# Tuning a minibinder for small archaeal modifier protein 2

The target is small archaeal modifier protein 2 from *Haloferax volcanii*.

Target sequence: MNVTVEVVGEETSEVAVDDDGTYADLVRAVDLSPHEVTVLVDGRPVPEDQSVEVDRVKVLRLIKGG

Starting binder, the first baseline: DPSRVDGLTVRAGIFPDPEDRILAVVAVYKDGKKVAESAEEHPASADIIRVPFTADGKTYEVIFRKSDLTPNPSDTIPVILRRLN

Computed backbone of the complex, before any changes:
């Protein structure tokens, strides 16, 4: 399936993932670490290990607190 | 160190919203592993951001300024991480 991935403040890409691919797989496909981002689907964050069930997501890079 | 408590560290960010609300999110880590993720809506005009989370049966709060966020992912922003119970 093809998914539109909008990285906030950066580029938007189309990504192909397997039918059972997870949001972590989606994040890796755009060369980001699932560890360092949050994925937003329909206005809410989703767990990275959940299967992708939508064709459009937003991805936000998180900044280290210190 | 006000940014650390009980071995926890955080990353934070804000999803921009063209309307009156923003969604502030935090991810929480212990020993290099993500152990919690939390989000809290705030008015778009808010500068002080508070995001509660739970870990190991305890309640915490992350506090930071929206104006301290930078576009550079290599930066570090000041946060306060405190245990509420």
């Amino acid at each position: 399936m093809n998914v539109t991935v909008e990285v906030v403040g950066e580029e938007t890409s189309e990504v192909a993932v397997d039918d059972d691919g997870t949001y972590a797989d989606l994040v890796r496909a755009v060369d980001l670490s699932p560890h360092e981002v949050t994925v937003l689907v329909d206005g809410r964050p989703v767990p990275e290990d959940q299967s992708v069930e939508v064709d459009r997501v937003k991805v936000l890079r998180l900044i280290k607190g210190g | 160190d006000p940014s650390r408590v009980d071995g926890l560290t955080v990353r934070a960010g804000i999803f921009p919203d063209p309307e009156d609300r923003i969604l502030a999110v935090v991810a929480v880590y212990k020993d290099g592993k993500k152990v919690a993720e939390s989000a809290e809506e705030h008015p778009a005009s808010a500068d002080i951001i508070r995001v509660p989370f739970t870990a190991d049966g305890k309640t915490y709060e992350v506090i930071f300024r929206k104006s301290d966020l930078t576009p550079n992912p290599s930066d570090t922003i000041p946060v306060i991480l405190r245990r509420l119970n």

Every structure and outcome here is a computed prediction, with nothing measured in a lab.

## Step 1: Ser3 and Thr76

The binder gets histidine in place of Ser3 and tyrosine in place of Thr76, loop residues that touch the target's terminal Gly66. The modelled interface deteriorates, so both mutations are dropped. His3 has no lasting contact, and Tyr76 shifts to target Lys64, possibly loosening the hold on the target's tail.

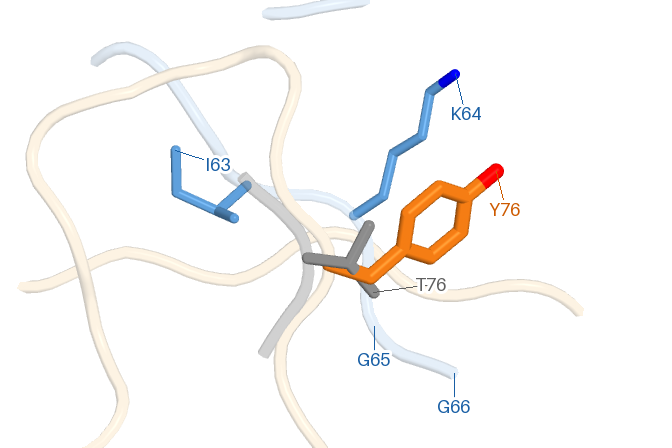
Tyrosine (orange) in place of Thr76 (gray), with target Ile63 to Gly66 in blue. In every panel, a dashed line is a polar contact in that particular model; the discussion ignores those that don't recur across predictions.

## Step 2: Arg11 and Val25

Valine goes in place of Arg11, which forms a salt bridge from the first strand to target Glu36, and tyrosine in place of second-strand Val25, which touches target Thr38. Predicted binding is far weaker, and the baseline stays. No reliable bound arrangement emerges; lost charge pairing or crowding by tyrosine could be responsible.

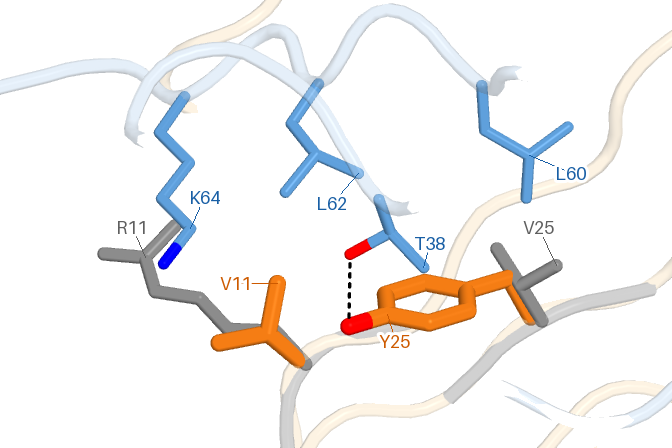
Val11 and Tyr25, with the old binder overlaid on the new pose, near target Thr38, Leu60, Leu62 and Lys64.

## Step 3: Ser3 and Thr76

Histidine in place of Ser3 returns, now with aspartate in place of Thr76, which touches target Gly65 and Gly66. The modelled interface is essentially unchanged, and neither is kept. His3 touches target Gly66, and Asp76 meets target Lys64. Only position 76 differs from step 1, suggesting that an acid suits this lysine better than an aromatic ring does.

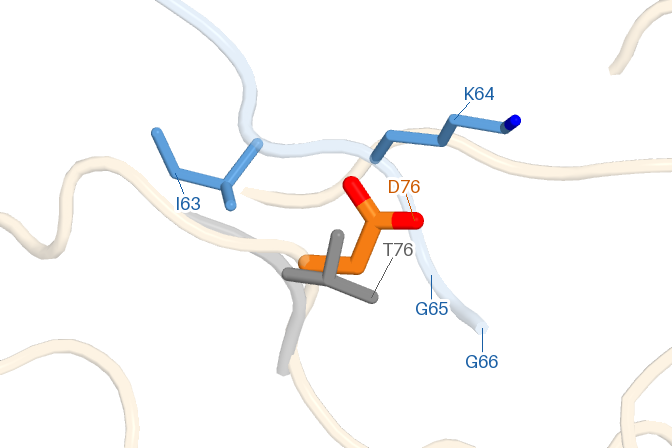
Aspartate in place of Thr76, with target Ile63 to Gly66.

## Step 4: Val10, Ala12 and Val79

This step puts glutamate in place of Val10 and leucine in place of both Ala12 and Val79. Their backbones hydrogen-bond to target Gly65, Ile63 and Gly66, respectively. The modelled interface probably deteriorates, so the baseline holds. The bond from position 79 disappears, as does binder Arg11's salt bridge, and either loss might matter.

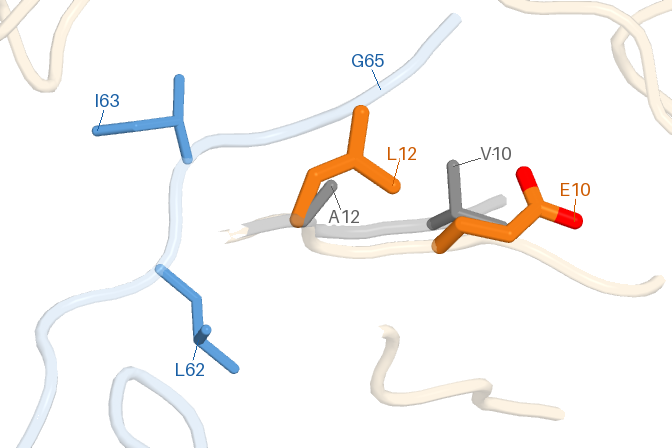
The Glu10 and Leu12 mutations, with target Leu62, Ile63 and Gly65.

## Step 5: Tyr29, Lys34 and Thr70

Histidine goes in place of Tyr29, tyrosine in place of Lys34 and isoleucine in place of Thr70. On the target, Tyr29 hydrogen-bonds to His35's backbone, Lys34 pairs with Glu48, and Thr70 grazes Ile63. The set is predicted to destabilize the complex and is discarded. His29 only brushes the target and the other two disengage, so lost polar bonds are a plausible cause.

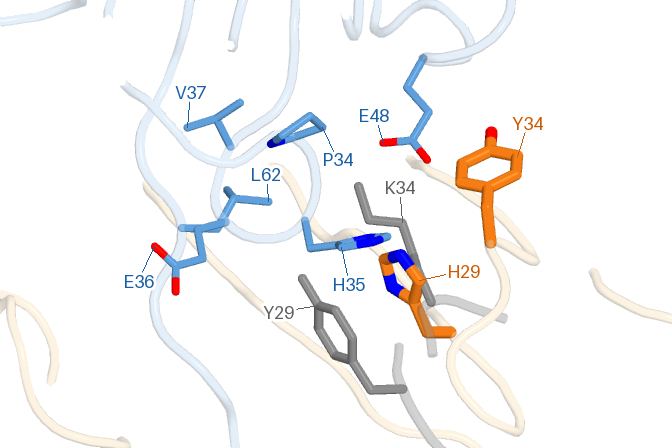
The Tyr34 and His29 mutations, with target Pro34, His35 and Glu48.

## Step 6: Gly13 and Leu23

Next come tryptophan in place of Gly13, which skims target Leu60 and Leu62, and serine in place of Leu23, which rests on target Pro45. The modelled interface deteriorates sharply, and both are dropped. The binder cannot be placed reliably. Tryptophan may not fit, or serine may give up useful hydrophobic contact.

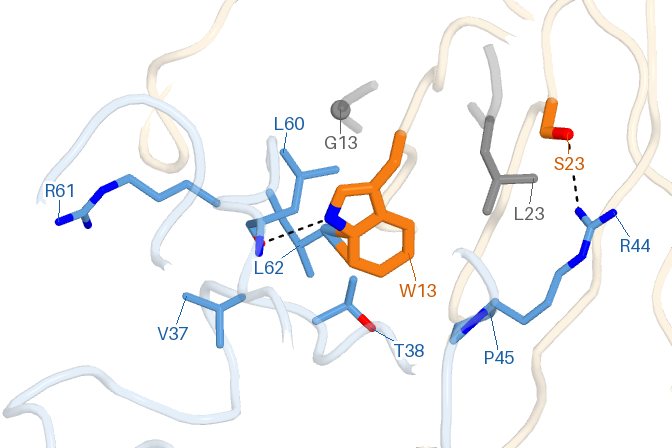
The Trp13 and Ser23 mutations, with target Pro45, Leu60 and Leu62.

## Step 7: Val25 and Ile77

The binder takes isoleucine in place of Val25, beside target Thr38, and glutamine in place of Ile77, a loop residue backbone-bonded to target Lys64 and Gly66. It is predicted to bind more weakly, so the baseline stands. Ile25 additionally reaches target Leu40 and Leu60, but Gln77 lacks those backbone bonds, which may outweigh the added packing.

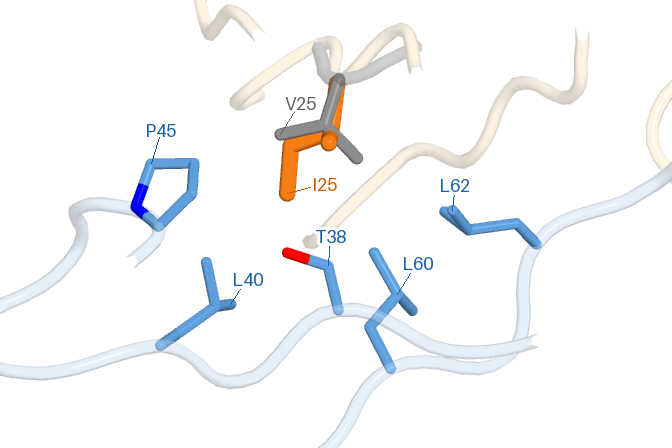
Isoleucine in place of Val25, with target Thr38, Leu40 and Leu60.

## Step 8: Phe15, Glu37 and Ser74

Leucine goes in place of both Phe15 and Glu37, and aspartate in place of Ser74. Phe15 covers a target patch including Val8, Leu40 and Leu60, Glu37 hydrogen-bonds to target Thr38, and Ser74 has no regular partner. The trio is predicted to stabilize the complex and becomes the baseline. Leu15 keeps target Val8 and Leu40, Leu37 meets target Pro45 and Val46, and Asp74 stays free. Better hydrophobic fit is plausible, though no single mutation can be credited.

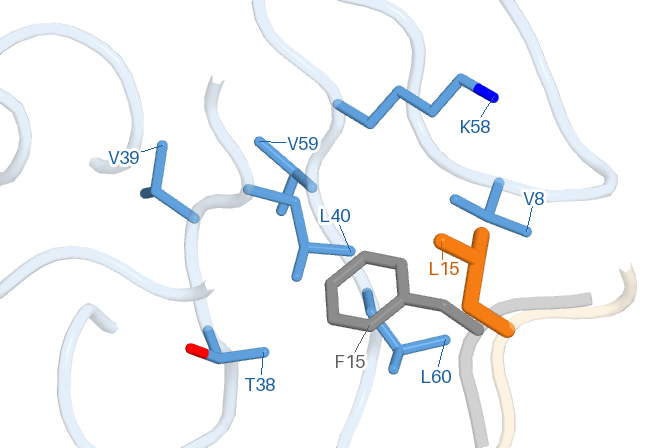
Leucine in place of Phe15, with target Val8, Leu40 and Leu60.

## Step 9: Arg11 and Ala39

This step tries tryptophan in place of Arg11, the partner of target Glu36, and threonine in place of Ala39, against target Pro45. Weaker binding is predicted, and neither stays. Both retain their packing, but Trp11 loses the salt bridge and a hydrogen bond to target Leu62's backbone, suggesting that bulk cannot replace arginine's polar chemistry.

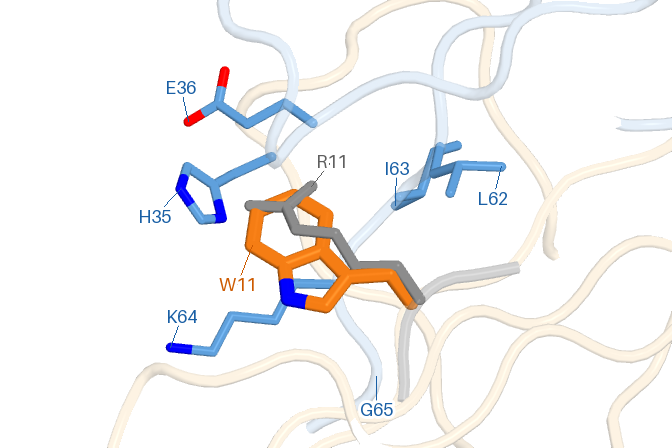
Tryptophan in place of Arg11, with target Glu36 and Leu62 to Lys64.

## Step 10: Lys34 and Leu69

Phenylalanine goes in place of both Lys34, which bonds from the third strand to target Pro34 and Glu48, and Leu69, a loop residue on target Ile63. The modelled interface deteriorates, leaving the baseline as it is. Phe69 keeps that contact, whereas Phe34 disengages and binder Arg11 loses its salt bridge. As in step 5, a ring seems a poor substitute for this lysine.

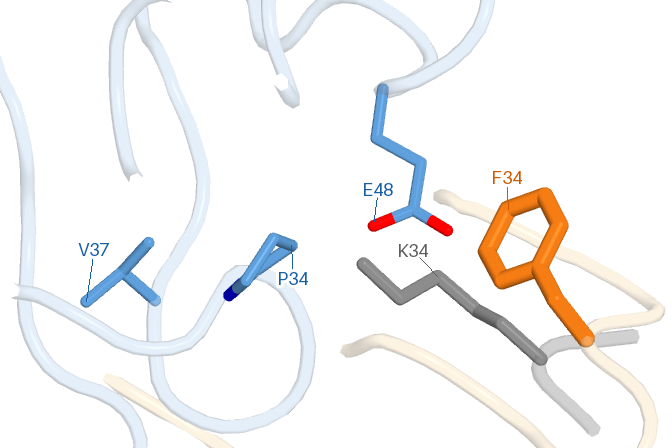
Phenylalanine in place of Lys34, with target Pro34, Val37 and Glu48.

## Step 11: Leu37 and Thr76

Glutamate goes in place of both Leu37, which touches target Pro45 and Val46, and Thr76, which lies along target Lys64 to Gly66. This variant is predicted to bind more tightly and becomes the baseline. Glu37 regains its hydrogen bond to target Thr38, while Glu76 lies against target Lys64. The restored bond, the complementary charge or both may help.

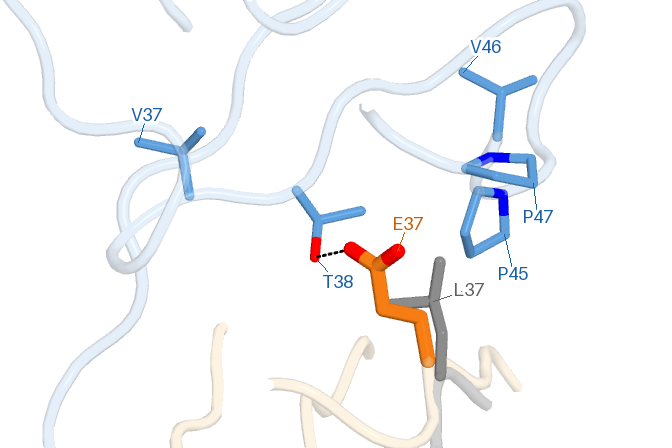
Glutamate in place of Leu37, with target Thr38, Pro45 and Val46.

## Step 12: Tyr29 and Ala39

The binder gets valine in place of second-strand Tyr29, which holds target His35, and asparagine in place of Ala39, on target Pro45. The pair is predicted to destabilize the complex and is set aside. Each new residue only grazes its partner, so valine may be too short, or asparagine too polar.

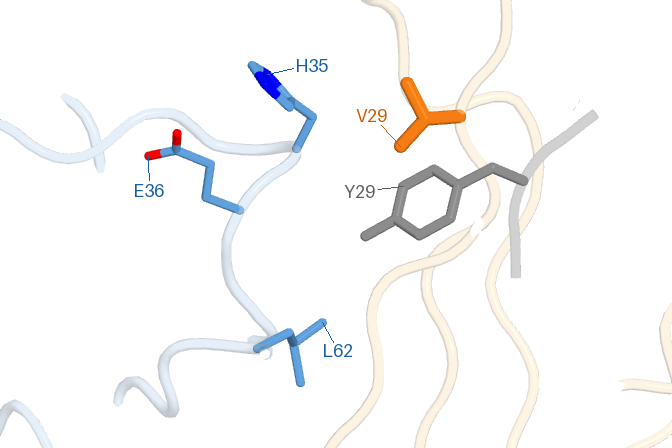
Valine in place of Tyr29, with target His35, Glu36 and Leu62.

## Step 13: Pro16 and Tyr29

Tryptophan goes in place of Pro16, now without a lasting target contact, and alanine in place of Tyr29, the partner of target His35. Predicted binding weakens, and the baseline remains. Neither new residue engages the target, making the missing tyrosine the likelier cause.

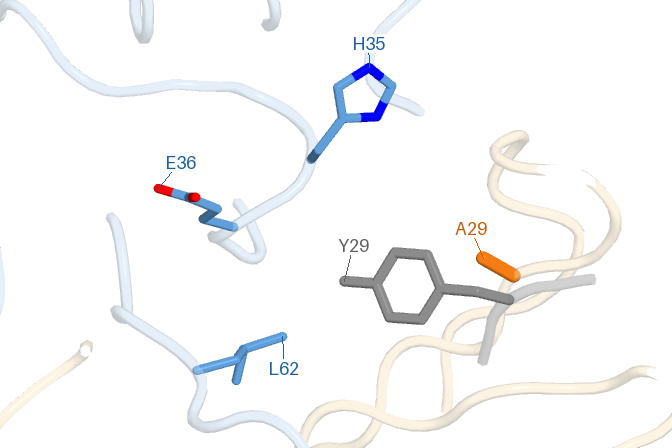
Alanine in place of Tyr29, with target His35, Glu36 and Leu62.

## Step 14: Ala12 and Asp75

Leucine goes in place of both Ala12, backbone-bonded to target Ile63, and Asp75, a loop residue skimming target Ile63 and Lys64. The modelled interface improves, and both join the baseline. Their contacts stay the same and do not explain the gain. Leu12 also appears in step 4, so the surrounding mutations seem to matter.

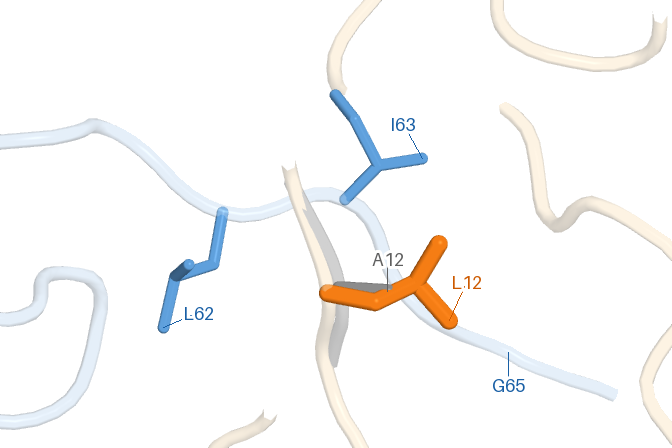
Leucine in place of Ala12, with target Leu62, Ile63 and Gly65.

## Step 15: Leu12 and Ile14

The first strand gets isoleucine in place of Leu12, bonded to target Ile63, and valine in place of Ile14, which brushes target Leu60. Predicted binding is about level, so the baseline is retained. Both contacts persist, as might be expected of such similar side chains.

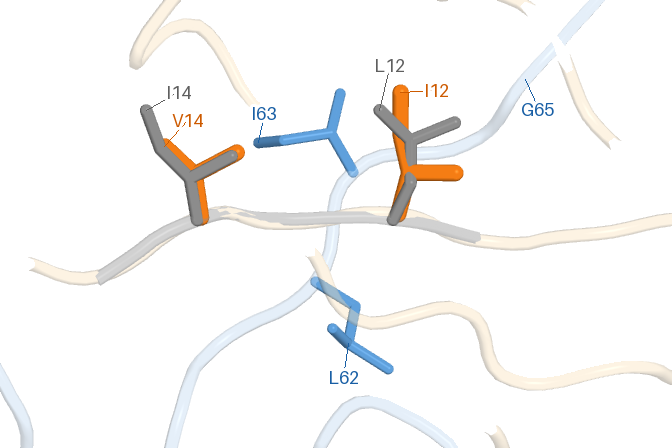
The Ile12 and Val14 mutations, with target Leu62, Ile63 and Gly65.

## Step 16: Tyr29 and Gly32

Serine goes in place of Tyr29, which holds target His35, and glutamine in place of Gly32, a loop residue grazing the same histidine. The variant is predicted to bind far more weakly and is rejected. Neither residue keeps a contact. Serine's hydroxyl probably cannot reach as far as tyrosine's, and losing glycine may strain the loop.

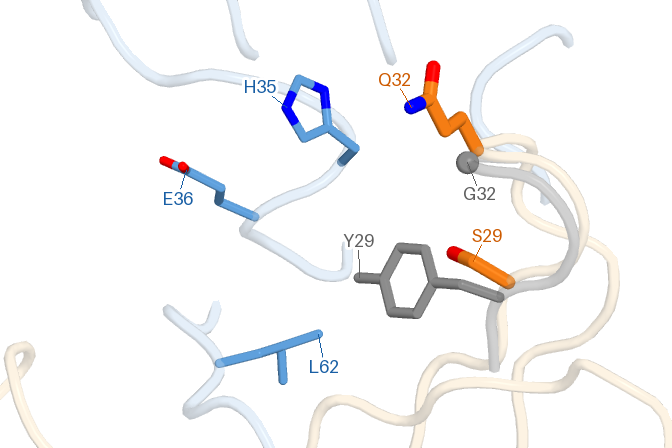
The Ser29 and Gln32 mutations, with target His35, Glu36 and Leu62.

## What the predictions favor

The best design comes from step 14 and is predicted to bind far more tightly than the start. It carries Leu12, Leu15, Asp74, Leu75 and Glu76, with the original Glu37 restored.

Final sequence: DPSRVDGLTVRLGILPDPEDRILAVVAVYKDGKKVAESAEEHPASADIIRVPFTADGKTYEVIFRKSDLTPNPDLEIPVILRRLN

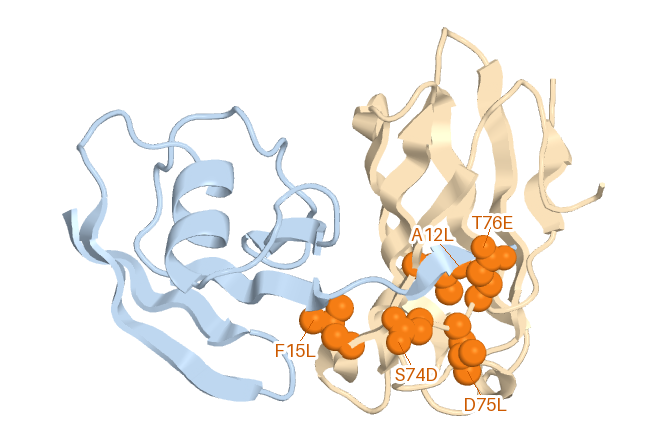
The final complex, with the target pale blue, the binder pale orange and side chains that differ from the start as orange spheres.

The predictions favor a binder that holds the target's tail, Ile63 to Gly66, through backbone hydrogen bonds from positions 10, 12, 77 and 79. They also favor long side chains with polar tips: Arg11 by target Glu36, Tyr29 on target His35, Lys34 paired with target Glu48, Glu37 bonded to target Thr38, and Glu76 near target Lys64. Modest hydrophobic residues complete the fit, with Leu15 and Val25 on target Leu40 and Leu60, and Ala39 on target Pro45.

Variants fare worse when they replace binder Arg11, Tyr29 or Lys34, put large rings at positions 13, 25 or 76, or make positions 23, 39 or 77 polar. Because the mutations come in groups, the warnings that recur across steps are the best supported.